# Mutations at an antibody interface with a Ferroplasma nucleotide-binding domain protein

The target is a nucleotide-binding domain containing protein from Ferroplasma sp., possibly a single domain of it: MISIVVGSMTEITEKQIMYVQKSIANNRKSSKNTVVLYYLRDMHFNRIKNKNFLREISISDTLIMSGGETAYSLLDASGFDYLISGEQIMPLISTGIISGGLFNGLHYIIKGGSIGEIDIYEKMIEYAAENFGTG

The starting binder is an antibody Fv: VH: EVHLVESGGGLVQPGRSLRLSCAASGFTINDYGMHWVRQAPGKGLEWVSDISAGGDETGYADSVKGRFTVSRDNAKNSLYLQMNSLRGEDTAIYYCAKNLGSGFSPLLNGMDVWGQGTTVTVSS VL: DIQMTQSPILLSASVGDRVTITCRASQSVRIALNWYQQRTNGSPRLLIYAVLLLQSGVPSRFSGSGSGTDFTLTINSLQPDDEADYYCQQSNVDYPWTFGAGTRLEIK

Modelled complex:
């Protein structure tokens, strides 16, 4: 299960949202590769710190976080200890494993930088499916 | 088979209160947001309220804010609507509906299971 | 509040026709747009969510398109059982969620 959290509507376009939804519908037949997209209005910090929201996304195998501030806020709220760095799959897109707190043992992908191509979220989903596997 | 069954509707005078209930069967409501939607006689659908799976986020239509309170009891697999200070314009069929998701994803806030409705008539 | 404007209010068509119903939002709802069918004396039924995703058990002759403020529901090869009222509804990030006023589809 993959959760995608985008902390600001300025960090994802309508075209990117549509593309990832179409990709989910076309490419997912396994229940273990369920993907849920969460986009928040202008960093809903109360939702990022909402314990029920954090618990919901903590059941994922992979947490994709778009925005450095979003990633820091989620990780801080989870009570994490440190990140175990994996590979950098593109400039400003890093991967690894979360150690400690509510997200302990989850794989992460953190996207920084520009908006990216229309298929950037699909590329991250595919990377996670191919390289992190299912738990 | 999944079902939602509303109850508690009736004829009531303006200014009075009613409490609607919605009982779910065939599934548990624990992981899903829940909605109340109403339909006045001969009119379209009007969203009234929703509540997230955890019960910690609620929303209300402007026409009912301050008068209606949505709640859920996951242990009883039930949704409730407390309606206070009822007005003639609150006369409608009230539907209970299950959200696709918990309420946190905007893309999963469609309502996929609906009850048969319970009728509320507010009349002198 | 986001206003949802449906067009047409009333649509009359024949079996086998292709029909379209439009929905316009007063401000962008991105792709958080759902379509419902309601037959006479029936409860609403979800047809499509997130603009284009078909709900389980809904025939493939139903489809949706659009994004932002302009959306369409298309029914290909109209069937007698498609006679109903149709509603769009936005579920974007800000309350309240709002429905369009509805489109009545009548079969000749």
């Amino acid at each position: 299960m993959i959760s995608i959290v985008v902390g600001s509507m300025t960090e994802i376009t309508e075209k990117q949202i549509m593309y990832v939804q179409k990709s989910i519908a076309n490419n997912r037949k396994s229940s273990k590769n369920t993907v849920v997209l969460y986009y928040l209005r202008d960093m809903h910090f109360n939702r990022i710190k909402n314990k029920n929201f954090l618990r919901e996304i903590s059941i994922s195998d992979t947490l994709i976080m778009s925005g450095g501030e979003t990633a820091y806020s989620l990780l801080d709220a989870s009570g994490f200890d440190y990140l175990i760095s994996g590979e950098q799959i593109m400039p400003l897109i890093s991967t690894g494993i979360i150690s400690g707190g509510l997200f302990n043992g989850l794989h992460y992908i953190i996207k920084g930088g520009s908006i990216g191509e229309i298929d950037i979220y699909e590329k991250m989903i595919e990377y996670a499916a191919e390289n992190f596997g299912t738990g | 088979e999944v079902h939602l069954v509303e109850s508690g509707g009736g004829l009531v005078q303006p200014g009075r209160s009613l409490r609607l209930s919605c009982a779910a069967s065939g599934f548990t409501i624990n992981d899903y947001g829940m909605h109340w939607v109403r339909q006045a006689p001969g009119k379209g659908l009007e969203w009234v309220s929703d509540i997230s799976a955890g019960g910690d986020e609620t929303g209300y239509a402007d026409s009912v804010k301050g008068r209606f309170t949505v709640s859920r009891d996951n242990a009883k697999n039930s949704l409730y609507l407390q309606m206070n200070s009822l007005r003639g314009e609150d006369t409608a069929i009230y539907y209970c509906a299950k959200n696709l998701g918990s309420g946190f994803s905007p893309l999963l806030n469609g309502m996929d299971v609906w009850g048969q409705g319970t009728t509320v008539t507010v009349s002198s | 509040d986001i206003q949802m404007t449906q067009s047409p209010i009333l649509l009359s068509a024949s079996v086998g026709d292709r029909v379209t119903i439009t929905c316009r939002a007063s401000q962008s709802v991105r792709i958080a747009l759902n379509w419902y069918q309601q037959r006479t004396n029936g409860s609403p039924r979800l047809l499509i969510y997130a603009v284009l995703l078909l709900q389980s058990g809904v025939p493939s002759r139903f489809s949706g398109s659009g994004s932002g403020t302009d959306f369409t529901l298309t029914i290909n090869s109209l069937q007698p059982d498609d006679e109903a009222d149709y509603y769009c509804q936005q579920s974007n990030v800000d309350y309240p969620w709002t429905f369009g006023a509805g489109t009545r589809l009548e079969i000749k």

The site spans a strand (V36 to Y39), two helices (one bearing E14 to K22, the other N52 to E56) and nearby loops. CDR-H3 lies against the strand, CDR-H2 meets R47, N50 and N52, and the light chain covers the first helix and reaches Y39 and R41.

Antibody residues carry the prefix H: (heavy) or L: (light) and are numbered sequentially along each chain; target residues have no prefix. Each mutant is compared with the reference, the best design up to that point. All structures and binding effects are computed, not measured.

## 1. H:S102->T + H:L107->K

With H:S102->T + H:L107->K, predicted binding deteriorates sharply. In the reference, these CDR-H3 residues hydrogen-bond to E56 and rest against Q21, L37 and Y39, respectively. Threonine keeps a hydroxyl, while lysine brings charge to a largely nonpolar patch. That may be costly, but the mutant cannot be placed reliably and neither mutation is isolated.

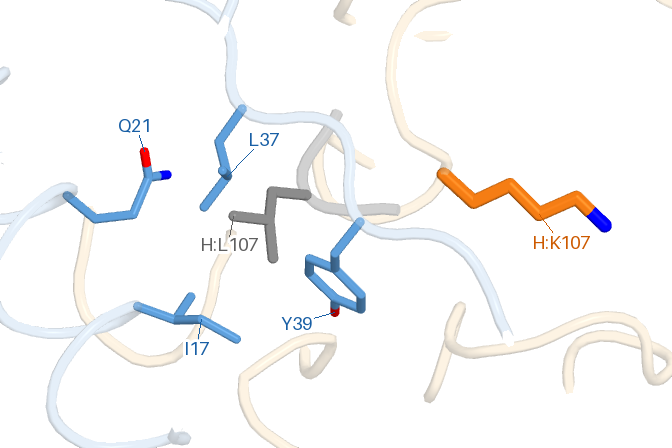
H:L107->K laid onto the reference pose near I17, Q21, L37 and Y39, with the old side chain gray, the new one orange and target residues blue. These views use one predicted model apiece and draw its polar contacts as dashes; the text goes by what most predictions agree on, which may be fewer bonds.

## 2. H:E57->H

The computed effect of H:E57->H is strongly unfavorable. The CDR-H2 glutamate forms a salt bridge with R47, which histidine only grazes. H:F104 also loses its hold on R47, and new hydrogen bonds from L:R30 to the M9 and I12 backbone do not compensate. The negative charge probably anchors this arginine.

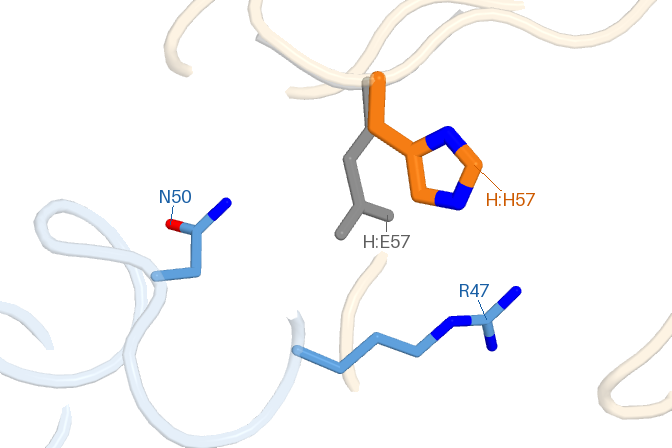
H:E57->H beside R47 and N50.

## 3. H:S105->K + H:L107->Y

For H:S105->K + H:L107->Y, modelled binding gets much worse. H:S105 lies against Y38 and hydrogen-bonds to the L37 backbone, while H:L107 covers L37 and Y39. Both replacements are larger and may crowd CDR-H3 off the strand, although no dependable structure emerges to show this.

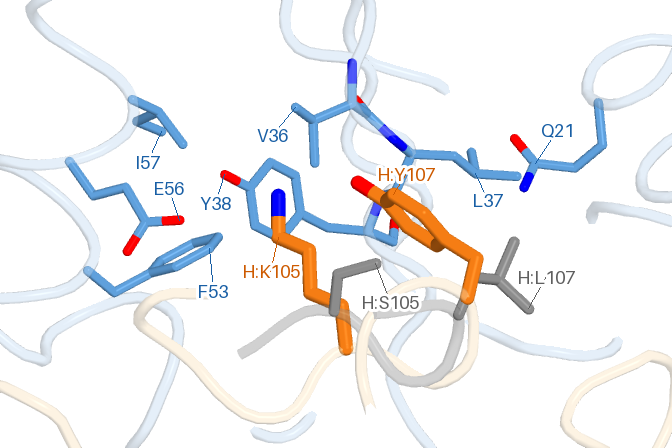
H:S105->K + H:L107->Y laid onto the reference pose near Q21, L37, Y38 and E56.

## 4. H:G54->A + L:L53->G

H:G54->A + L:L53->G registers a predicted affinity gain. In CDR-H2, alanine turns a marginal contact with N52 into proper packing. In CDR-L2, leucine only skims Q21 and A25; glycine skims Q21 alone, and neighboring L:L52 now settles against that residue. Both mutations enter the reference.

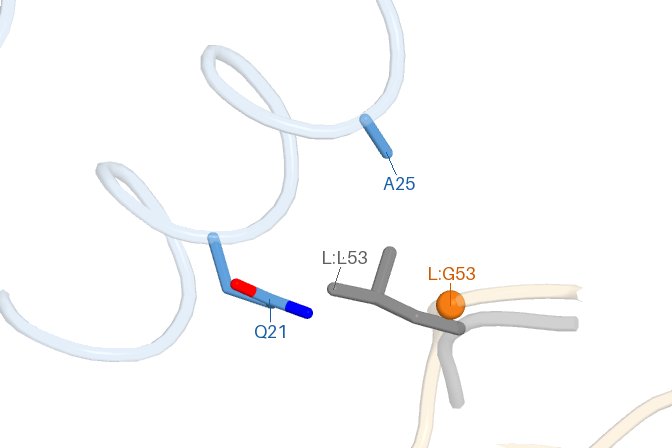
L:L53->G beside Q21 and A25.

## 5. H:F104->I + L:L52->Y

As a variant of the reference, H:F104->I + L:L52->Y is predicted to be a far weaker binder. H:F104 sits among Y38, R47, N52 and F53, and L:L52 against M18, Q21 and K22. Isoleucine gives up a flat aromatic face and tyrosine adds bulk at the helix. With no trustworthy pose, either could be responsible.

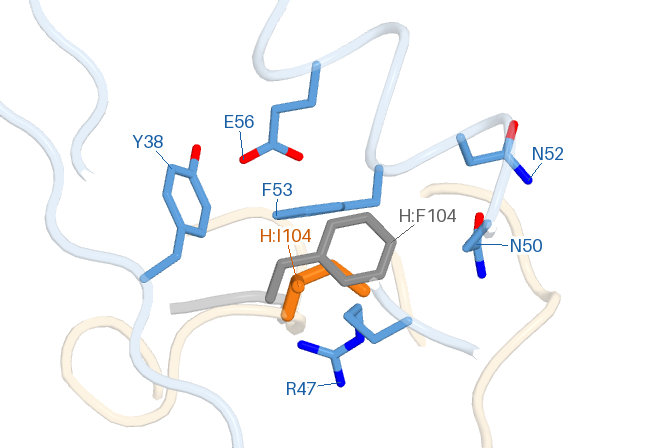
H:F104->I laid onto the reference pose among Y38, R47, N52 and F53.

## 6. L:G53->L

With L:G53->L, predicted binding falls far below the reference. The restored leucine again only brushes Q21 and A25. L:L52 loses Q21, although H:L107 gains it and the light chain forms hydrogen bonds to M9 and E14. This reversal isolates glycine as beneficial in this background, perhaps by letting CDR-L2 seat better, but the contacts do not explain the size of the effect.

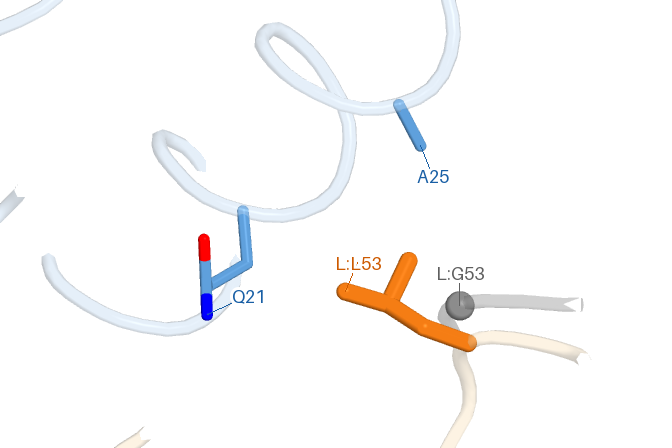
L:G53->L beside Q21 and A25.

## 7. H:L107->D + L:I31->V

The computed effect of H:L107->D + L:I31->V is heavily unfavorable. H:L107 now contacts I17, L37 and Y39, and L:I31 in CDR-L1 meets I17, M18 and Q21. Burying aspartate among hydrophobic residues seems a greater disturbance than trimming isoleucine, but the complex is too uncertain to confirm it.

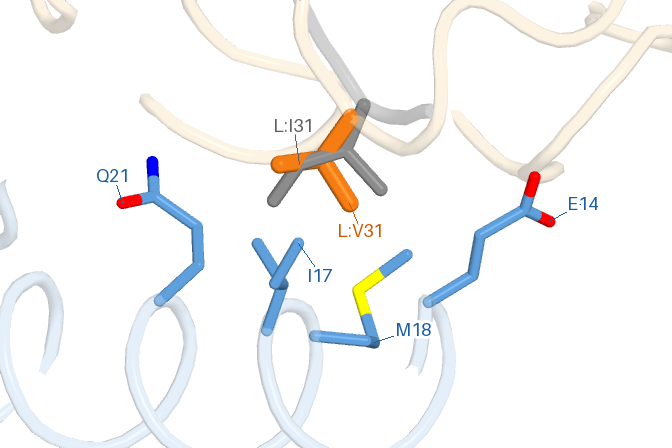
L:I31->V laid onto the reference pose near E14, I17, M18 and Q21.

## 8. H:S105->T + L:I31->E

Turning to H:S105->T + L:I31->E, modelled binding gets far worse. Threonine adds a branch where serine approaches the L37 backbone, and glutamate places a negative charge by I17 and M18, near acidic E14. Crowding and repulsion are both plausible, and no reliable pose distinguishes them.

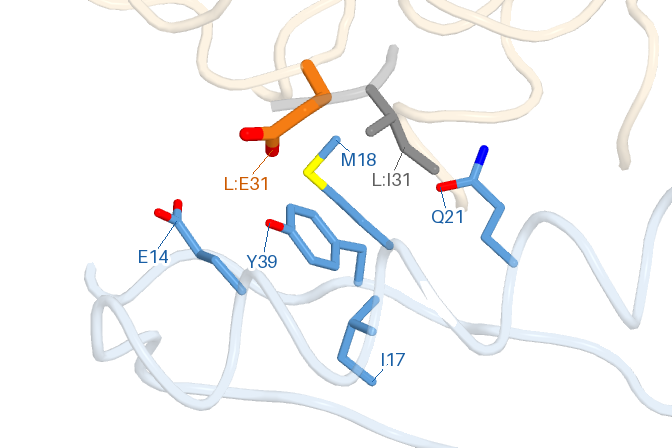
L:I31->E near E14, I17, M18 and Q21.

## 9. H:F104->W + H:S105->A

H:F104->W + H:S105->A registers a large predicted affinity loss. Tryptophan asks for more space between Y38, R47 and F53, while alanine lacks the hydroxyl that bonds to the L37 backbone. The mutant's position on the target is unresolved, so both explanations remain conjectures.

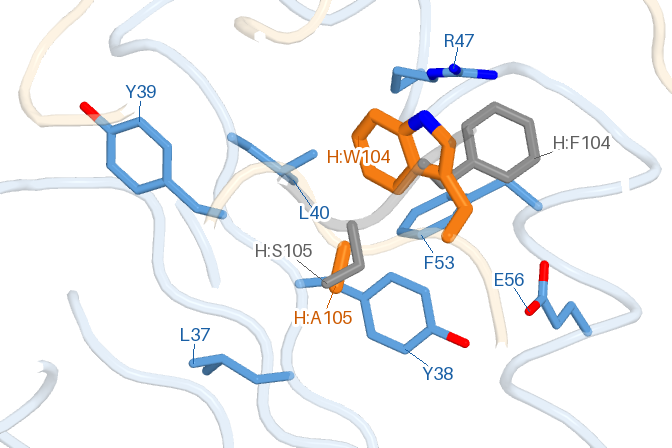
H:F104->W + H:S105->A near L37, Y38, R47 and F53.

## 10. H:F104->W + L:I31->M

The variant H:F104->W + L:I31->M is expected to bind much more weakly than the reference. Again no credible pose results. Methionine preserves hydrophobicity by I17 and M18, so the recurrence casts suspicion on tryptophan, though it is never tested alone.

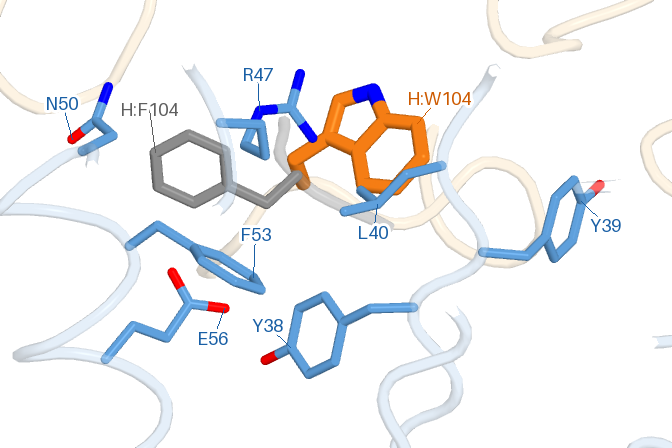
H:F104->W laid onto the reference pose among Y38, R47 and F53.

## 11. H:P106->I

With H:P106->I, predicted binding improves over the reference. This CDR-H3 proline contacts only Y39. Isoleucine also reaches M9 and L37, and its backbone hydrogen-bonds to that of L37, probably using the amide hydrogen that proline lacks. H:S105 gives up its own bond to L37, and H:L107 and L:R30 stop leaning on Y39. The mutation is carried forward.

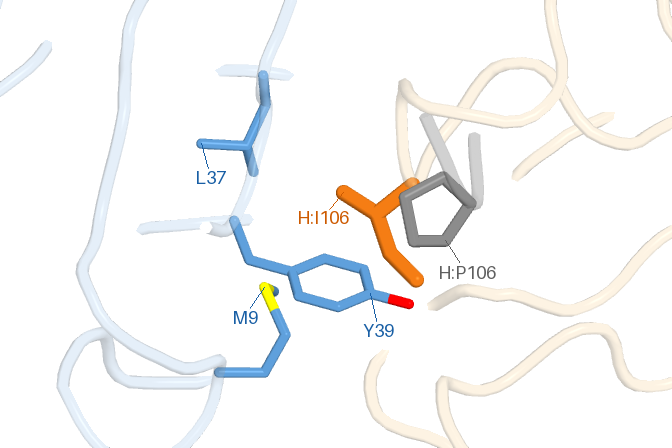
H:P106->I beside M9, L37 and Y39.

## 12. H:A54->L + H:L107->F

The computed effect of H:A54->L + H:L107->F is strongly unfavorable. Leucine at H:54 contacts N52 just as alanine does. Phenylalanine extends the contacts of H:107 from I17 and Q21 to V20, I24 and L37, while H:S105 regains its bond to L37 and H:I106 reaches I17. These added contacts do not account for the loss.

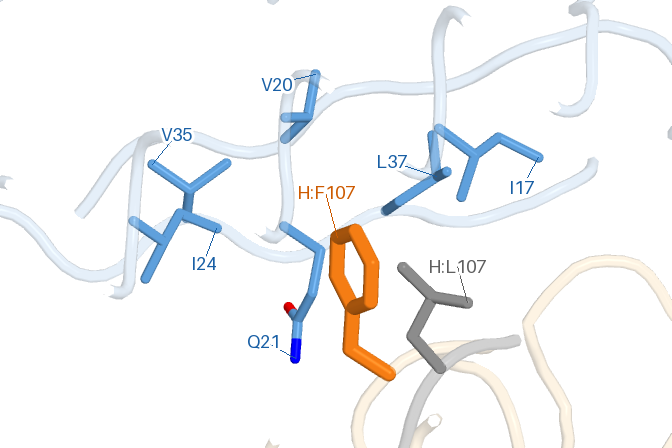
H:L107->F near I17, V20, Q21, I24 and L37.

## 13. H:T58->D + H:F104->N

In the case of H:T58->D + H:F104->N, modelled binding gets worse. The CDR-H2 threonine has only a faint contact with F45, and aspartate has no stable one. Asparagine stays against Y38, R47 and F53, leaves N52, and hydrogen-bonds to R47 and E56. Polar bonds may be a poor exchange for aromatic packing, although the aspartate could also contribute.

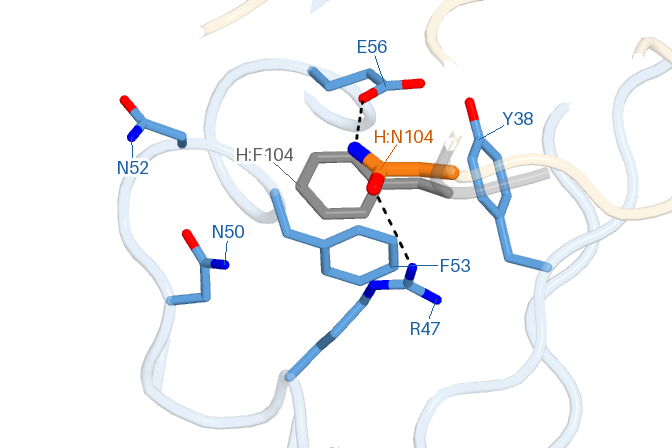
H:F104->N among Y38, R47, F53 and E56.

## 14. H:L107->F + L:Y95->F

H:L107->F + L:Y95->F registers a predicted affinity loss. Phenylalanine at H:107 keeps I17, trades Q21 for V20, I24, V36 and L37, and again accompanies a restored bond from H:S105 to L37. In CDR-L3, removing the tyrosine hydroxyl ends steady contact with F45. That may contribute, but neither mutant carrying H:F107 benefits overall from its wider reach.

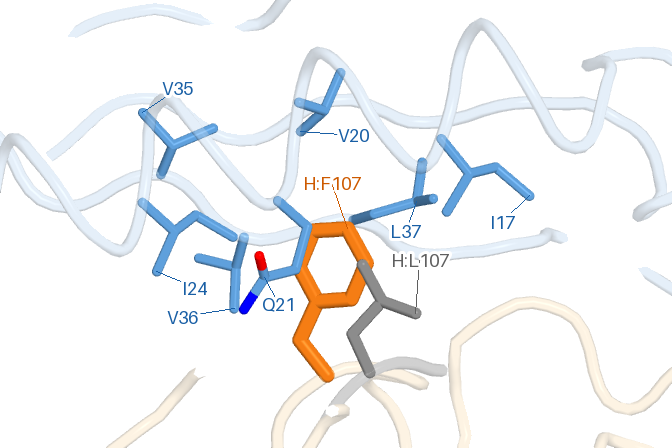
H:L107->F near I17, V20, I24, V36 and L37.

## 15. H:S105->L

As a variant of the reference, H:S105->L is predicted to be a far weaker binder. Serine now simply rests against Y38, yet leucine alone leaves the complex without a reliable pose. Space beside the strand is probably tight, consistent with the lysine and threonine mutants; the alanine mutant, which also carries H:W104, would need another explanation.

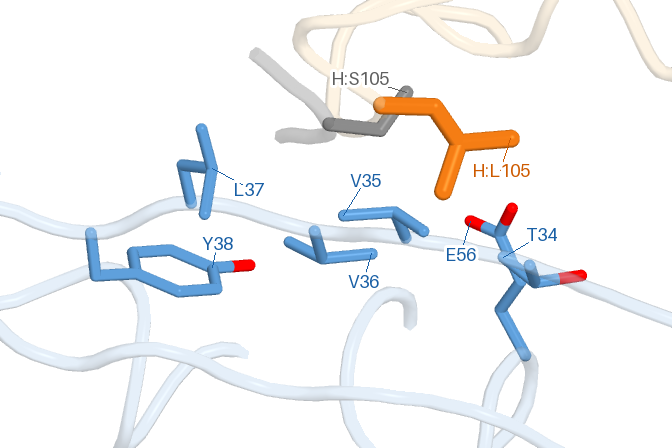
H:S105->L laid onto the reference pose near V36, L37, Y38 and E56.

## 16. H:I106->T

With H:I106->T, predicted binding holds roughly steady. Threonine keeps the backbone pairing with L37, adds a side-chain hydrogen bond to that backbone, and contacts Y38 and Y39, losing the packing against M9 and L37. Elsewhere, L:V93 gains D42 and H:F104 loses its backbone bond to R47. The shared backbone pairing may matter more than hydrophobicity. The reference keeps isoleucine.

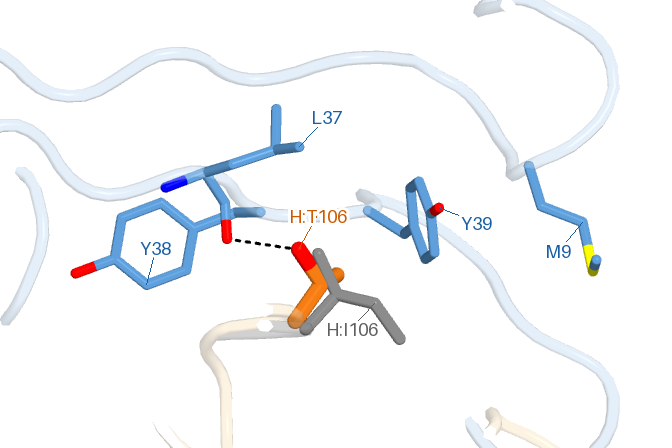
H:I106->T beside M9, L37, Y38 and Y39.

## 17. H:A54->G + L:I31->G

The computed effect of H:A54->G + L:I31->G is favorable, although both positions lose contact. H:54 returns to grazing N52, and L:31 exchanges its packing against I17, M18 and Q21 for slight contact with E14 and M18. H:F104 gains N50 but loses its backbone bond to R47, L:V93 reaches D42, and the L:Y95 backbone hydrogen-bonds to H44. Removing bulk may let the Fv reseat, though neither mutation is isolated. Both are retained.

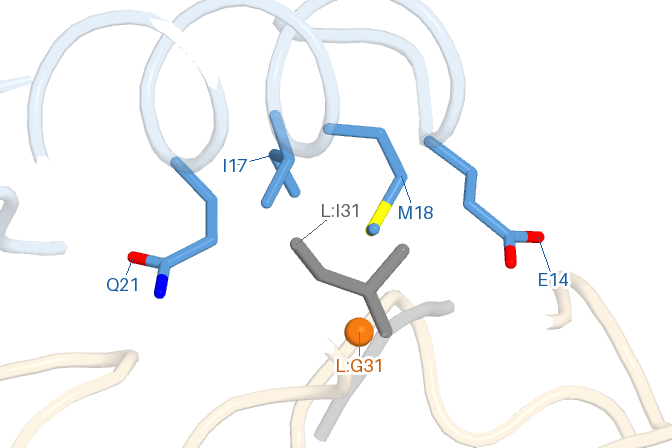
L:I31->G near E14, I17, M18 and Q21.

## The final design and what the predictions favor

Mutant 17 is the best design overall: VH: EVHLVESGGGLVQPGRSLRLSCAASGFTINDYGMHWVRQAPGKGLEWVSDISAGGDETGYADSVKGRFTVSRDNAKNSLYLQMNSLRGEDTAIYYCAKNLGSGFSILLNGMDVWGQGTTVTVSS VL: DIQMTQSPILLSASVGDRVTITCRASQSVRGALNWYQQRTNGSPRLLIYAVLGLQSGVPSRFSGSGSGTDFTLTINSLQPDDEADYYCQQSNVDYPWTFGAGTRLEIK

It differs from the start by H:P106->I + L:I31->G + L:L53->G. Its interface is modelled with confidence, and its predicted binding is far better.

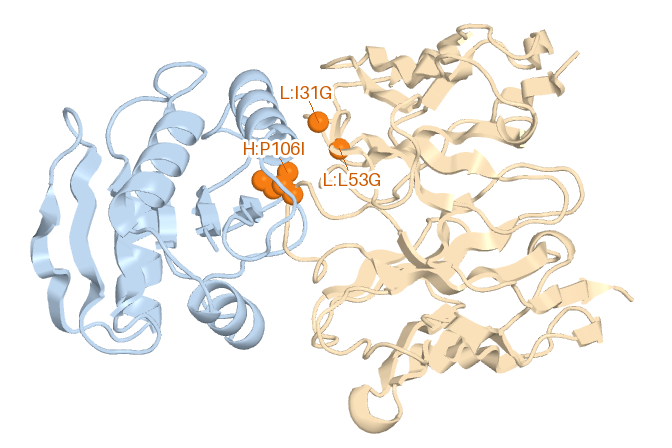
The whole final complex, with the target pale blue, the binder pale orange and side chains that differ from the start as orange spheres.

At the strand, the predictions favor a residue at H:106 whose backbone can pair with L37, with isoleucine and threonine serving about equally. Around it they favor phenylalanine at H:104 among Y38, R47 and F53, a small serine at H:105, and leucine at H:107 against I17. The evidence for H:104 and H:107 comes only from double mutants.

R47 appears to want an acidic partner at H:57. Further modelled hydrogen bonds join H:D56 to N50 and N52, H:S102 to E56, L:S28 to E14, L:R30 to Y39 and the M9 and I12 backbone, and CDR-L3 to H44, though their individual worth is untested. Along the first helix, the predictions favor hydrophobic L:V51 and L:L52 against M18, flanked by glycine at L:53 and, less certainly, at L:31.

They argue against proline at H:106, bulk at H:105, leucine at L:53 and loss of the charge at H:57, and more tentatively against charged or aromatic residues at H:107 or any replacement of H:F104.